Client: What surface does this minibinder cover?

Consultant: A mostly helical patch on a globin from Desulfocapsaceae, where aromatic and aliphatic side chains lie beside several positively charged ones. The binder's 81 residues meet it mainly through helices 2, 3 and 4. All structures and binding outcomes here are computed predictions, not measurements.

Client: Here is the target sequence: MERKTGYGKDVFNMLGGVEGVRALANCFYDIMDDIPEARKIRDMHPKNLGPTRENLTLFLCGWLGGPSLYKDKYGSINLTNHHALLPINVAEKEMWLTCMKRALEQQPIENDLKIFLLERFRMPAEKICAWCQKQLLQIAHCESRPPS

And the starting binder: MTAEEFYELFEETAEEFYAERGEESEAVDRMLSLAQFLVEEGDSPEEILDALSFYHATYASGDAPVRQFFYRFLEKLEEAQ

The predicted pose of the binder on its target:
Amino acid sequence: MERKTGYGKDVFNMLGGVEGVRALANCFYDIMDDIPEARKIRDMHPKNLGPTRENLTLFLCGWLGGPSLYKDKYGSINLTNHHALLPINVAEKEMWLTCMKRALEQQPIENDLKIFLLERFRMPAEKICAWCQKQLLQIAHCESRPPS
Amino acid sequence: MTAEEFYELFEETAEEFYAERGEESEAVDRMLSLAQFLVEEGDSPEEILDALSFYHATYASGDAPVRQFFYRFLEKLEEAQ
């Protein structure tokens, strides 16, 4: 099946613009809040998801080919994480992608676009997970230290 | 550009950023570590940038210095291409 050129550049518009992206981000975090299997990844996020939802919305707009709204919002934060707060060992990666898959299933978009978007998220998530696994031998509750 | 040239630009940007701040940043060092890992895995510059952008947005989003650093790098990357 030939991939449409528009998917790489016009995904933002096909998802419904800013409000479509917001709907996806909100649905994603609602699912993470709701399902018991996601408790561990949920606990890696702040209690108040309001800023978290907004930050994901703003990022996805630019990342999917829309306006760079995340760049415009500098003032929301001084949340410092010294810990590698990567929710991406294998189990957390799969749960993150499961929540995203279910969120995409609730959006009024074509099935081919849902599949494309899920893979768009899976690729970087897998790379970060592989990197974290290399670090996990150094972080997993005191087994090792990160090499420099 | 090659992945190695990409990483050199990323590292150069971090060094400049540290010099201007007068201090290093653990969050920026982690992004350098991720970028280096991806170069070693044979990823293309596009794949490395994609993963860095995703990481930045999902895990580093509360840190204004990291945002300032990453946007500076994006500008330099655009100029280099």
């Amino acid at each position: 099946m030939e991939r449409k050129t528009g998917y790489g550049k016009d995904v933002f518009n096909m998802l419904g613009g800013v409000e479509g992206v917001r709907a996806l981000a909100n649905c994603f975090y609602d699912i993470m809040d709701d399902i018991p299997e996601a408790r561990k990844i949920r606990d890696m996020h702040p209690k108040n998801l309001g800023p978290t939802r907004e930050n994901l919305t703003l990022f996805l707009c630019g990342w999917l080919g829309g306006p760079s709204l995340y760049k415009d919002k500098y003032g929301s934060i001084n949340l410092t994480n010294h810990h590698a707060l990567l929710p991406i060992n294998v189990a957390e990666k799969e749960m993150w992608l499961t929540c995203m898959k279910r969120a995409l299933e609730q959006q009024p978009i074509e099935n081919d676009l849902k599949i494309f978007l899920l893979e768009r998220f899976r690729m970087p998530a897998e790379k970060i997970c592989a990197w974290c696994q290399k670090q996990l031998l150094q972080i997993a509750h005191c087994e090792s230290r990160p090499p420099s | 550009m090659t992945a190695e040239e990409f990483y050199e630009l990323f590292e150069e940007t971090a060094e400049e950023f540290y010099a201007e701040r007068g201090e290093e940043s653990e969050a920026v060092d982690r992004m350098l570590s991720l970028a280096q890992f991806l170069v070693e895995e044979g990823d293309s510059p596009e794949e490395i940038l994609d993963a860095l952008s995703f990481y930045h947005a999902t895990y580093a989003s509360g840190d204004a210095p990291v945002r300032q650093f990453f946007y500076r790098f994006l500008e330099k990357l655009e100029e280099a291409q």

What affinity change is expected from the binder substitutions p.Ser33Val and p.Tyr71Met together?

Consultant: A predicted decrease, so the starting design remains the baseline. In helix 2, valine still touches target Trp131 but cannot make serine's hydrogen bonds to Trp131 and Gln135. In helix 4, methionine keeps target Tyr70 and reaches Tyr74, but loses tyrosine's packing and backbone hydrogen bond with Lys71. Either missing hydroxyl could be responsible.

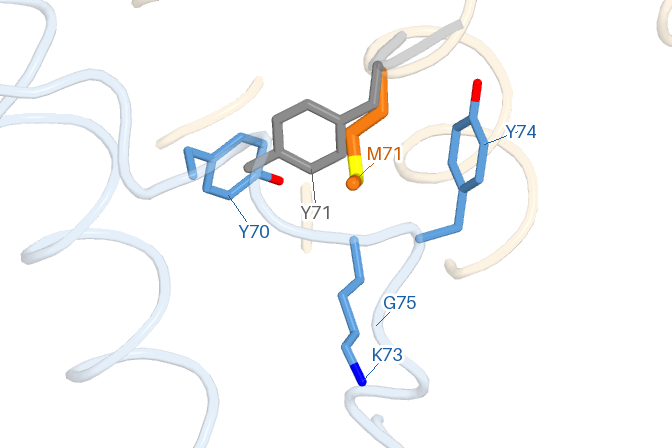
Binder p.Tyr71Met, with the old binder overlaid on the new pose, shows the old side chain in gray, the new in orange, and target Tyr70, Lys73 and Tyr74 in blue. Each close-up shows one of several predicted models, with close polar atoms joined by dashes; only those that persist from model to model count as bonds in the text.

Client: Would p.Ser53Val strengthen the binder's grip?

Consultant: No, predicted binding stays roughly level, and the baseline stands. Both side chains only graze target Phe59 and Trp63 from helix 3. The pose shifts, and binder Arg67 and Tyr71 leave target Tyr70 without evident net cost.

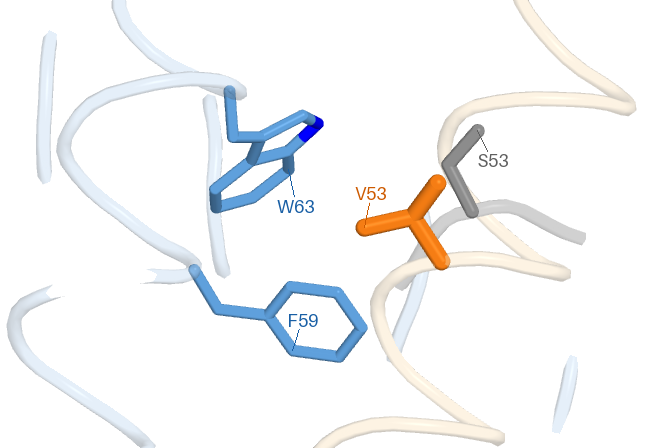
Binder p.Ser53Val beside target Phe59 and Trp63.

Client: Should p.Ala51Tyr with p.Tyr59Phe go into affinity maturation?

Consultant: Yes; this helix 3 pair is predicted to boost binding and becomes the baseline. Tyr51 keeps alanine's contact with target Lys127 and adds Pro124. Binder Phe59 keeps target Ile88 and trades Leu86 for Trp96 and Ile128, nonpolar neighbors that may suit a ring without a hydroxyl. Binder Glu41 also gains a salt bridge to target Lys127. Neither substitution can be credited alone.

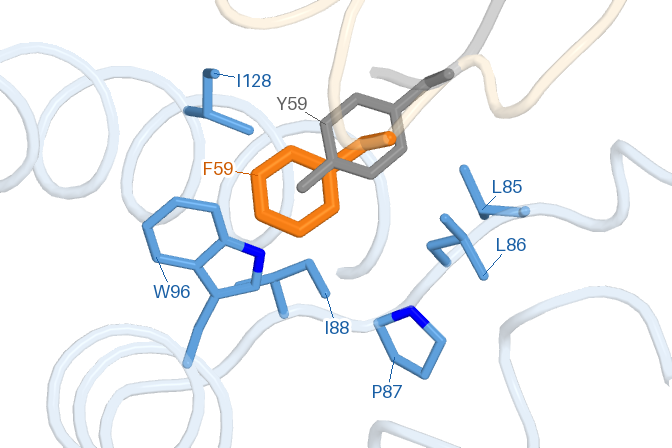
Binder p.Tyr59Phe among target Leu85, Leu86, Ile88, Trp96 and Ile128.

Client: What is the expected affinity change for p.Gly62Glu?

Consultant: None to speak of in the prediction, so glycine stays. This loop position goes from brushing target Asn55 and Thr80 to hydrogen bonding with Thr52. That bond may simply replace one glutamate would make with water.

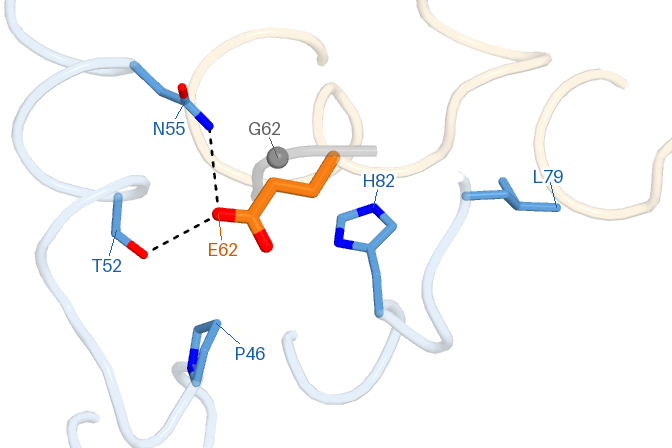
Binder p.Gly62Glu with target Thr52, Asn55 and Leu79.

Client: Would p.Phe54Trp plus p.Gln68Trp tighten the grip?

Consultant: No, the modelled grip is far weaker, and both are dropped. Phe54, in helix 3, nestles among target Trp63, Trp96, Phe121, Pro124 and Ile128. Tryptophan gains target Phe59 but loses Ile128, perhaps fitting the hollow less well. In helix 4, Trp68 reaches target Tyr74, where glutamine has no stable partner. This mutant cannot separate their effects.

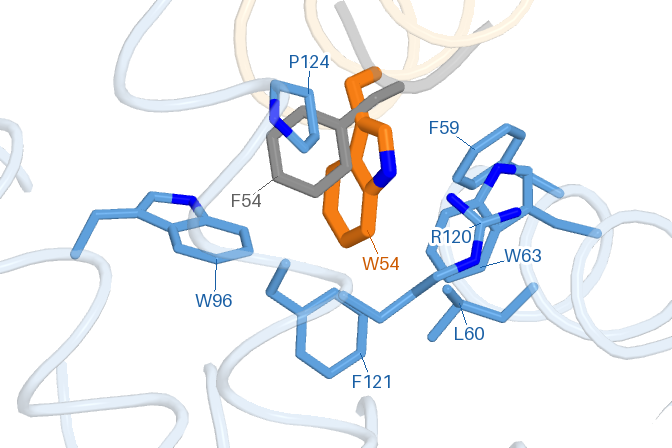
Binder p.Phe54Trp among target Phe59, Trp63, Trp96, Phe121 and Pro124.

Client: Should p.Glu41Ile and p.Asp50Met be carried forward?

Consultant: No; together they are predicted to undermine binding severely. Ile41, in helix 2, touches target Lys127 but forfeits the salt bridge. Met50, in helix 3, still rests against target Trp63 but loses the hydrogen bond to it and the salt bridges to Arg3 and Arg120. Binder Phe54 also loses target Trp63. Nonpolar contact seems a poor replacement for charge pairing here.

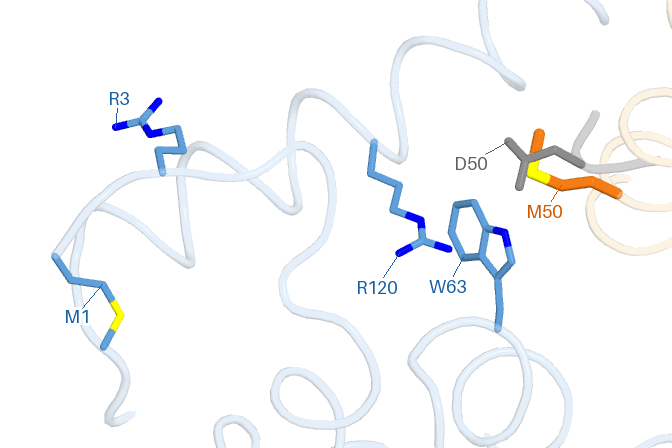
Binder p.Asp50Met with target Arg3, Trp63 and Arg120.

Client: How should affinity change with p.Ser61Ala and p.Gln68Arg?

Consultant: Hardly at all, by prediction, so neither is kept. Neither original residue holds a lasting contact. Ala61, in the loop, only skims target His82 and His83, and Arg68 does the same with target Asn78.

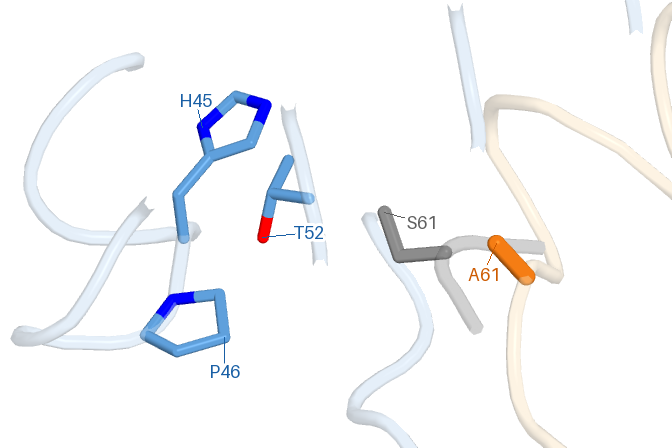
Binder p.Ser61Ala with target His45, Pro46 and Thr52.

Client: Would p.Phe54Trp alone strengthen the grip?

Consultant: No, it weakens predicted binding, so phenylalanine stays. The larger ring gains target Phe59 and Ala125 and loses Phe121, suggesting that shape matters more than size in this hollow. The drop is smaller than with p.Gln68Trp alongside, so that substitution probably adds harm in the double mutant.

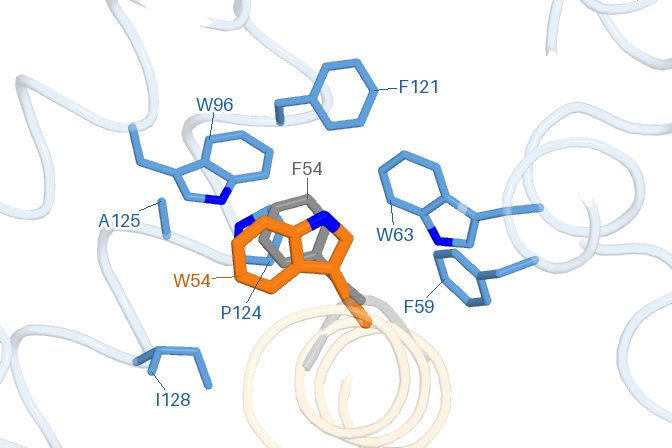
Binder p.Phe54Trp among target Phe59, Trp96, Phe121, Ala125 and Ile128.

Client: Do p.Arg30His and p.Ala60Tyr belong in affinity maturation?

Consultant: They are optional; computed binding seems unaffected, and the baseline is unchanged. In helix 2, histidine lies against target Trp131 as arginine does. In helix 3, tyrosine replaces alanine's faint touch on target His83 with packing against Ala84 and Leu85, yet the pair shows no net benefit.

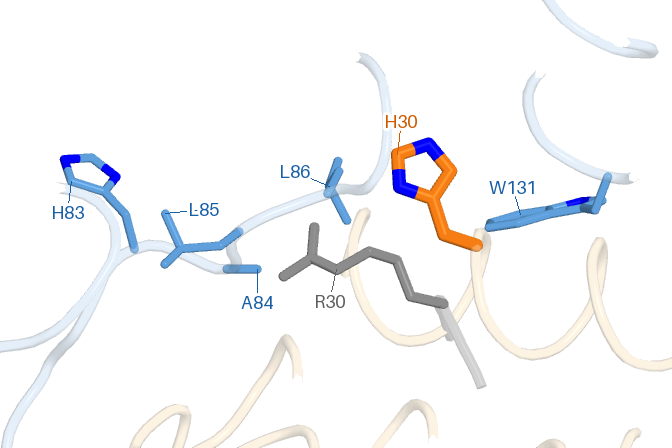
Binder p.Arg30His with target His83, Leu85, Leu86 and Trp131.

Client: What affinity change is expected for p.Glu41Tyr with p.Phe54Leu?

Consultant: A large predicted decrease, so neither is adopted. Tyr41 leans on target Lys127 without pairing with its charge. Leu54 picks up target Phe59 but loses Trp63 and Ile128, plausibly underfilling the hollow. Both could contribute.

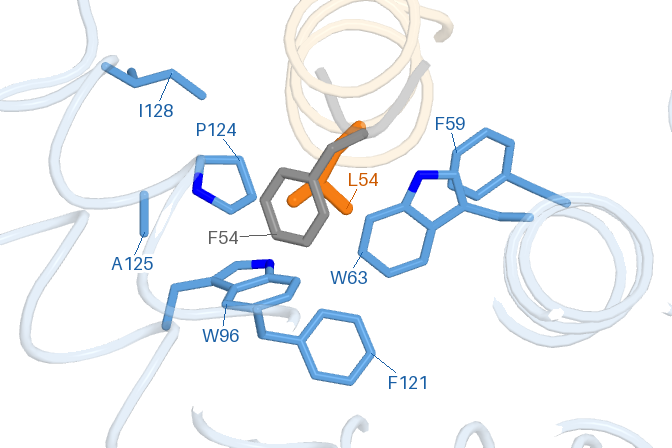
Binder p.Phe54Leu among target Phe59, Trp63, Trp96 and Ile128.

Client: Would p.Leu38Phe give a firmer hold?

Consultant: No, the predicted hold weakens, and leucine stays. Either residue contacts target Lys127 from helix 2. Binder Tyr51 gains target Met123, but binder Ser33 loses its hydrogen bond to target Gln135, and binder Tyr55 leaves target Trp131. The ring may nudge neighboring contacts out of place.

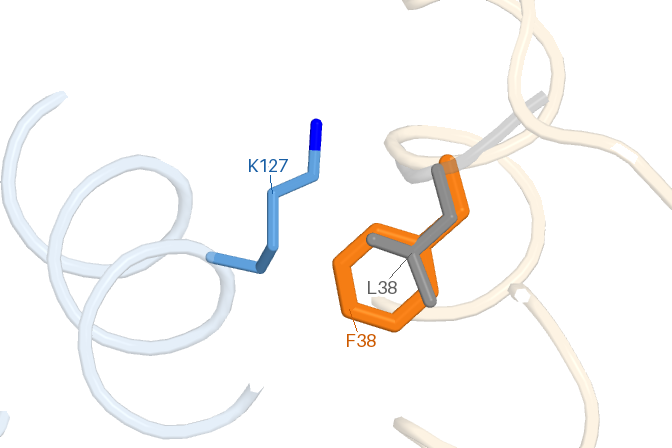
Binder p.Leu38Phe beside target Lys127.

Client: Should p.Leu34Tyr go forward?

Consultant: Yes; it is predicted to improve binding and joins the baseline. From helix 2, leucine contacts only target Trp131, whereas tyrosine spans Lys127, Ile128 and Trp131. The longer, flat side chain seems to cover this face of the target helix more fully, although binder Thr58 loses contact with target Trp96.

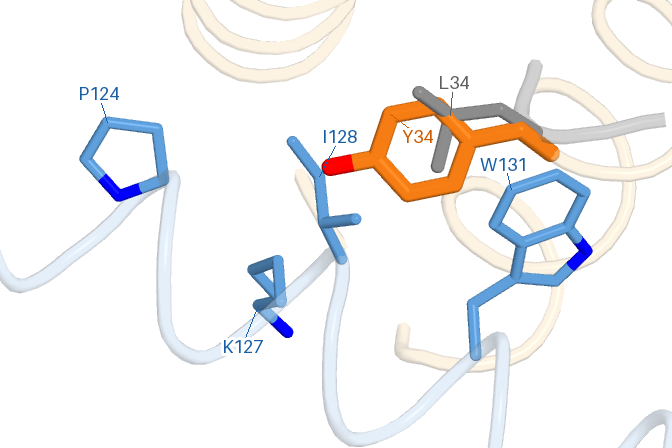
Binder p.Leu34Tyr with target Pro124, Lys127, Ile128 and Trp131.

Client: What is the expected effect of p.Leu38His on affinity?

Consultant: A predicted decrease, so it is set aside. Histidine retains leucine's contact with target Lys127, but binder Glu41 and Asp43 both lose their salt bridges to that lysine. Leucine may help position it for those acids.

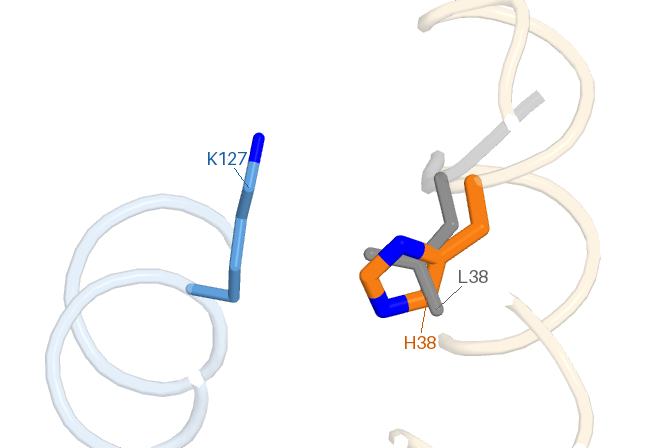
Binder p.Leu38His beside target Lys127.

Client: Would p.Leu38Ile with p.Tyr71Phe strengthen the grip?

Consultant: No, modelled binding falls below the baseline, which stands. Isoleucine branches closer to the backbone than leucine and scarcely reaches target Lys127. Phe71 extends contact from target Tyr70 to Lys71 and Tyr74. Looser packing at the lysine is a plausible cause, but neither substitution is isolated.

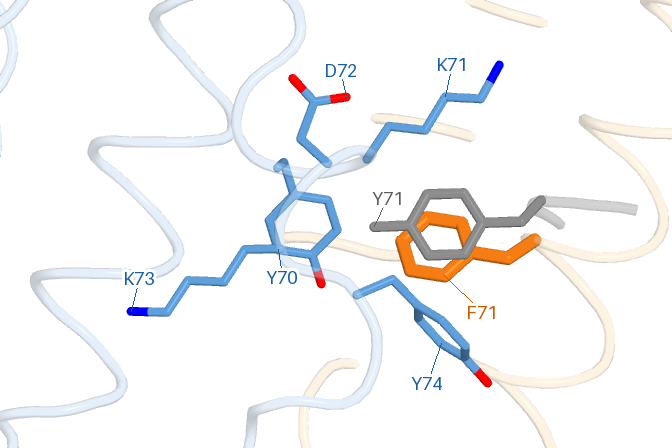
Binder p.Tyr71Phe with target Tyr70, Lys71 and Tyr74.

Client: Should p.Ala64Ser enter affinity maturation?

Consultant: No; it is predicted to undermine binding. Alanine, in helix 4, has no persistent target contact, and serine merely grazes target Leu79. Elsewhere, binder Phe54 loses target Phe59 while binder Thr58 regains target Trp96. These contacts offer no clear explanation.

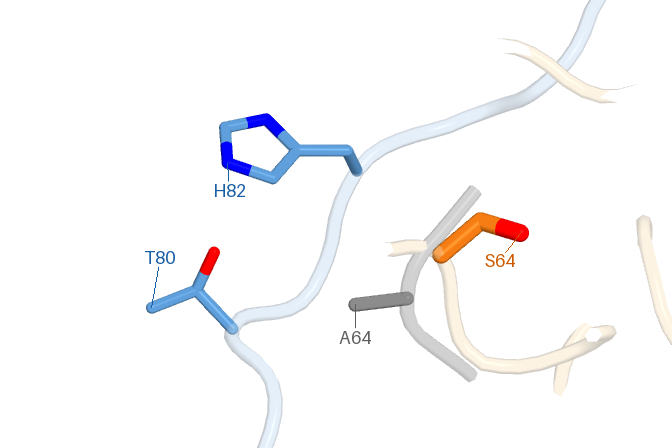
Binder p.Ala64Ser, with the old binder overlaid on the new pose, near target Thr80 and His82.

Client: What affinity change is expected for p.Gln68Ile?

Consultant: A computed decrease, so glutamine stays. Neither side chain engages the target consistently, and the contacts do not explain the result.

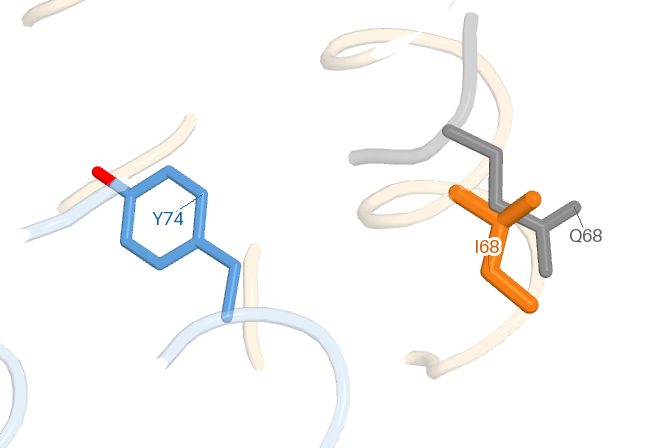
Binder p.Gln68Ile with target Tyr74.

Client: Would p.Asp50Asn improve the hold?

Consultant: No, it weakens the predicted hold, and aspartate stays. Asparagine keeps the hydrogen bond to target Trp63 but loses the packing against it and the salt bridge to Arg120. Since the two side chains are similar in size, the negative charge probably matters, which also fits the methionine mutant.

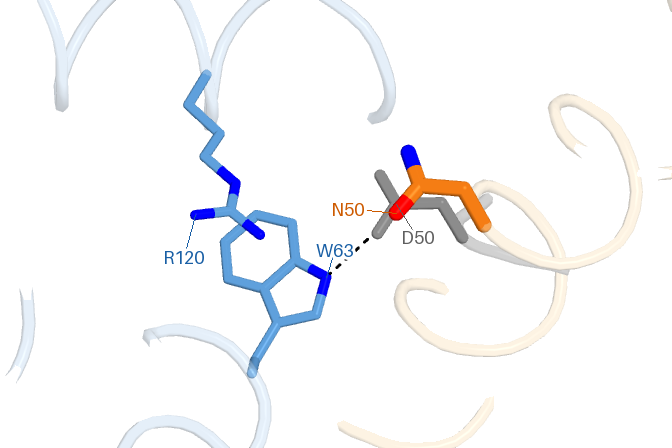
Binder p.Asp50Asn beside target Trp63 and Arg120.

Client: Is p.Ala57Thr one to carry forward?

Consultant: No; predicted binding drops sharply. Both residues sit against target Phe59 and Tyr70 from helix 3, but with threonine, binder Tyr71 loses target Tyr70. The space may be too tight or too nonpolar for a branched side chain with a hydroxyl.

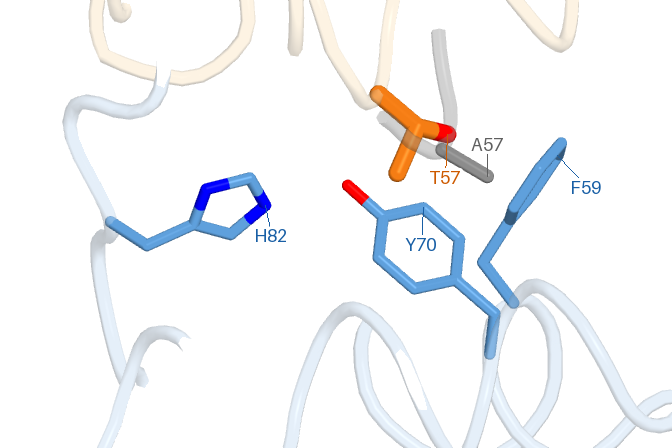
Binder p.Ala57Thr with target Phe59, Tyr70 and His82.

Client: What is the expected affinity change for p.Tyr34Phe?

Consultant: A predicted decrease, so tyrosine stays. Both rings contact target Lys127, Ile128 and Trp131. The hydroxyl therefore appears useful, though the contacts do not reveal why.

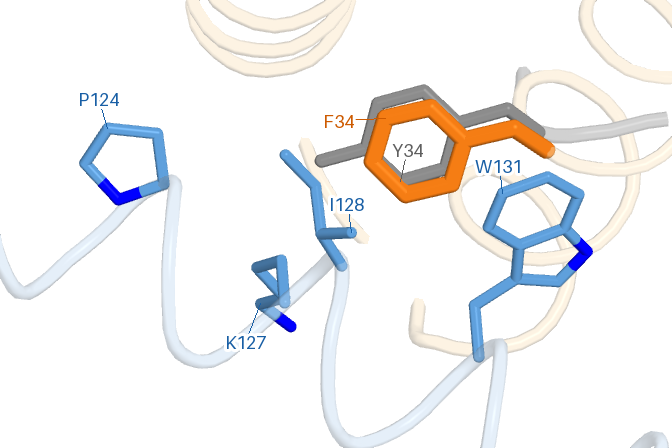
Binder p.Tyr34Phe with target Pro124, Lys127, Ile128 and Trp131.

Client: Which design comes out best overall?

Consultant: The one carrying p.Leu34Tyr, p.Ala51Tyr and p.Tyr59Phe. Its predicted binding is far better than the starting design's, and its interface is modelled with confidence. Its sequence is: MTAEEFYELFEETAEEFYAERGEESEAVDRMLSYAQFLVEEGDSPEEILDYLSFYHATFASGDAPVRQFFYRFLEKLEEAQ

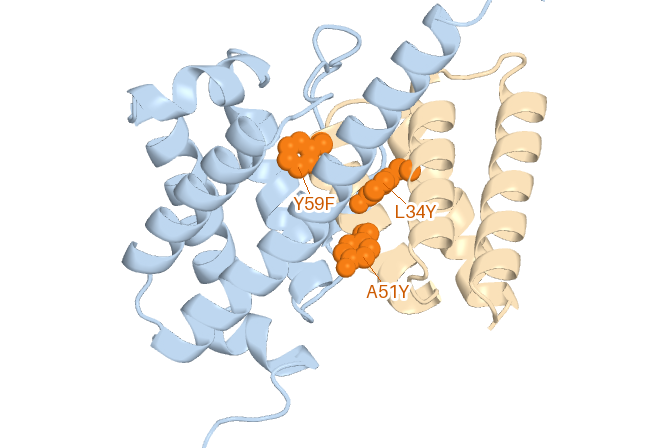
The whole final complex, with the target pale blue, the binder pale orange, and binder Tyr34, Tyr51 and Phe59 as orange spheres.

Client: So what does this target want from a binder?

Consultant: The predictions favor a closely fitted aromatic center bordered by acids. On helix 3, they favor Phe54 in the hollow lined by target Phe59, Trp63, Trp96, Phe121, Pro124 and Ile128, and a small Ala57 against target Phe59 and Tyr70. Binder Tyr51 and Phe59 are supported as a pair, the first lying on target Met123, Pro124 and Lys127, the second among target Leu85, Leu86, Ile88, Trp96 and Ile128.

On helix 2, they favor Tyr34 across target Lys127, Ile128 and Trp131, with Leu38 beside the lysine. Binder Ser33 hydrogen bonds to target Trp131, and binder Phe37 rests against the same residue. For charge pairing, binder Asp50 meets target Arg120, binder Glu41 and Asp43 meet target Lys127, and binder Glu40 meets target Lys134, though only Asp50 is tested alone.

The predictions argue against neutralizing binder position 50, resizing 54, putting threonine at 57, replacing leucine at 38 or removing the hydroxyl at 34. Added contacts from binder positions 60 to 62 and 68 bring no predicted gain, so fit and charge appear to count for more than extra contact at the edges.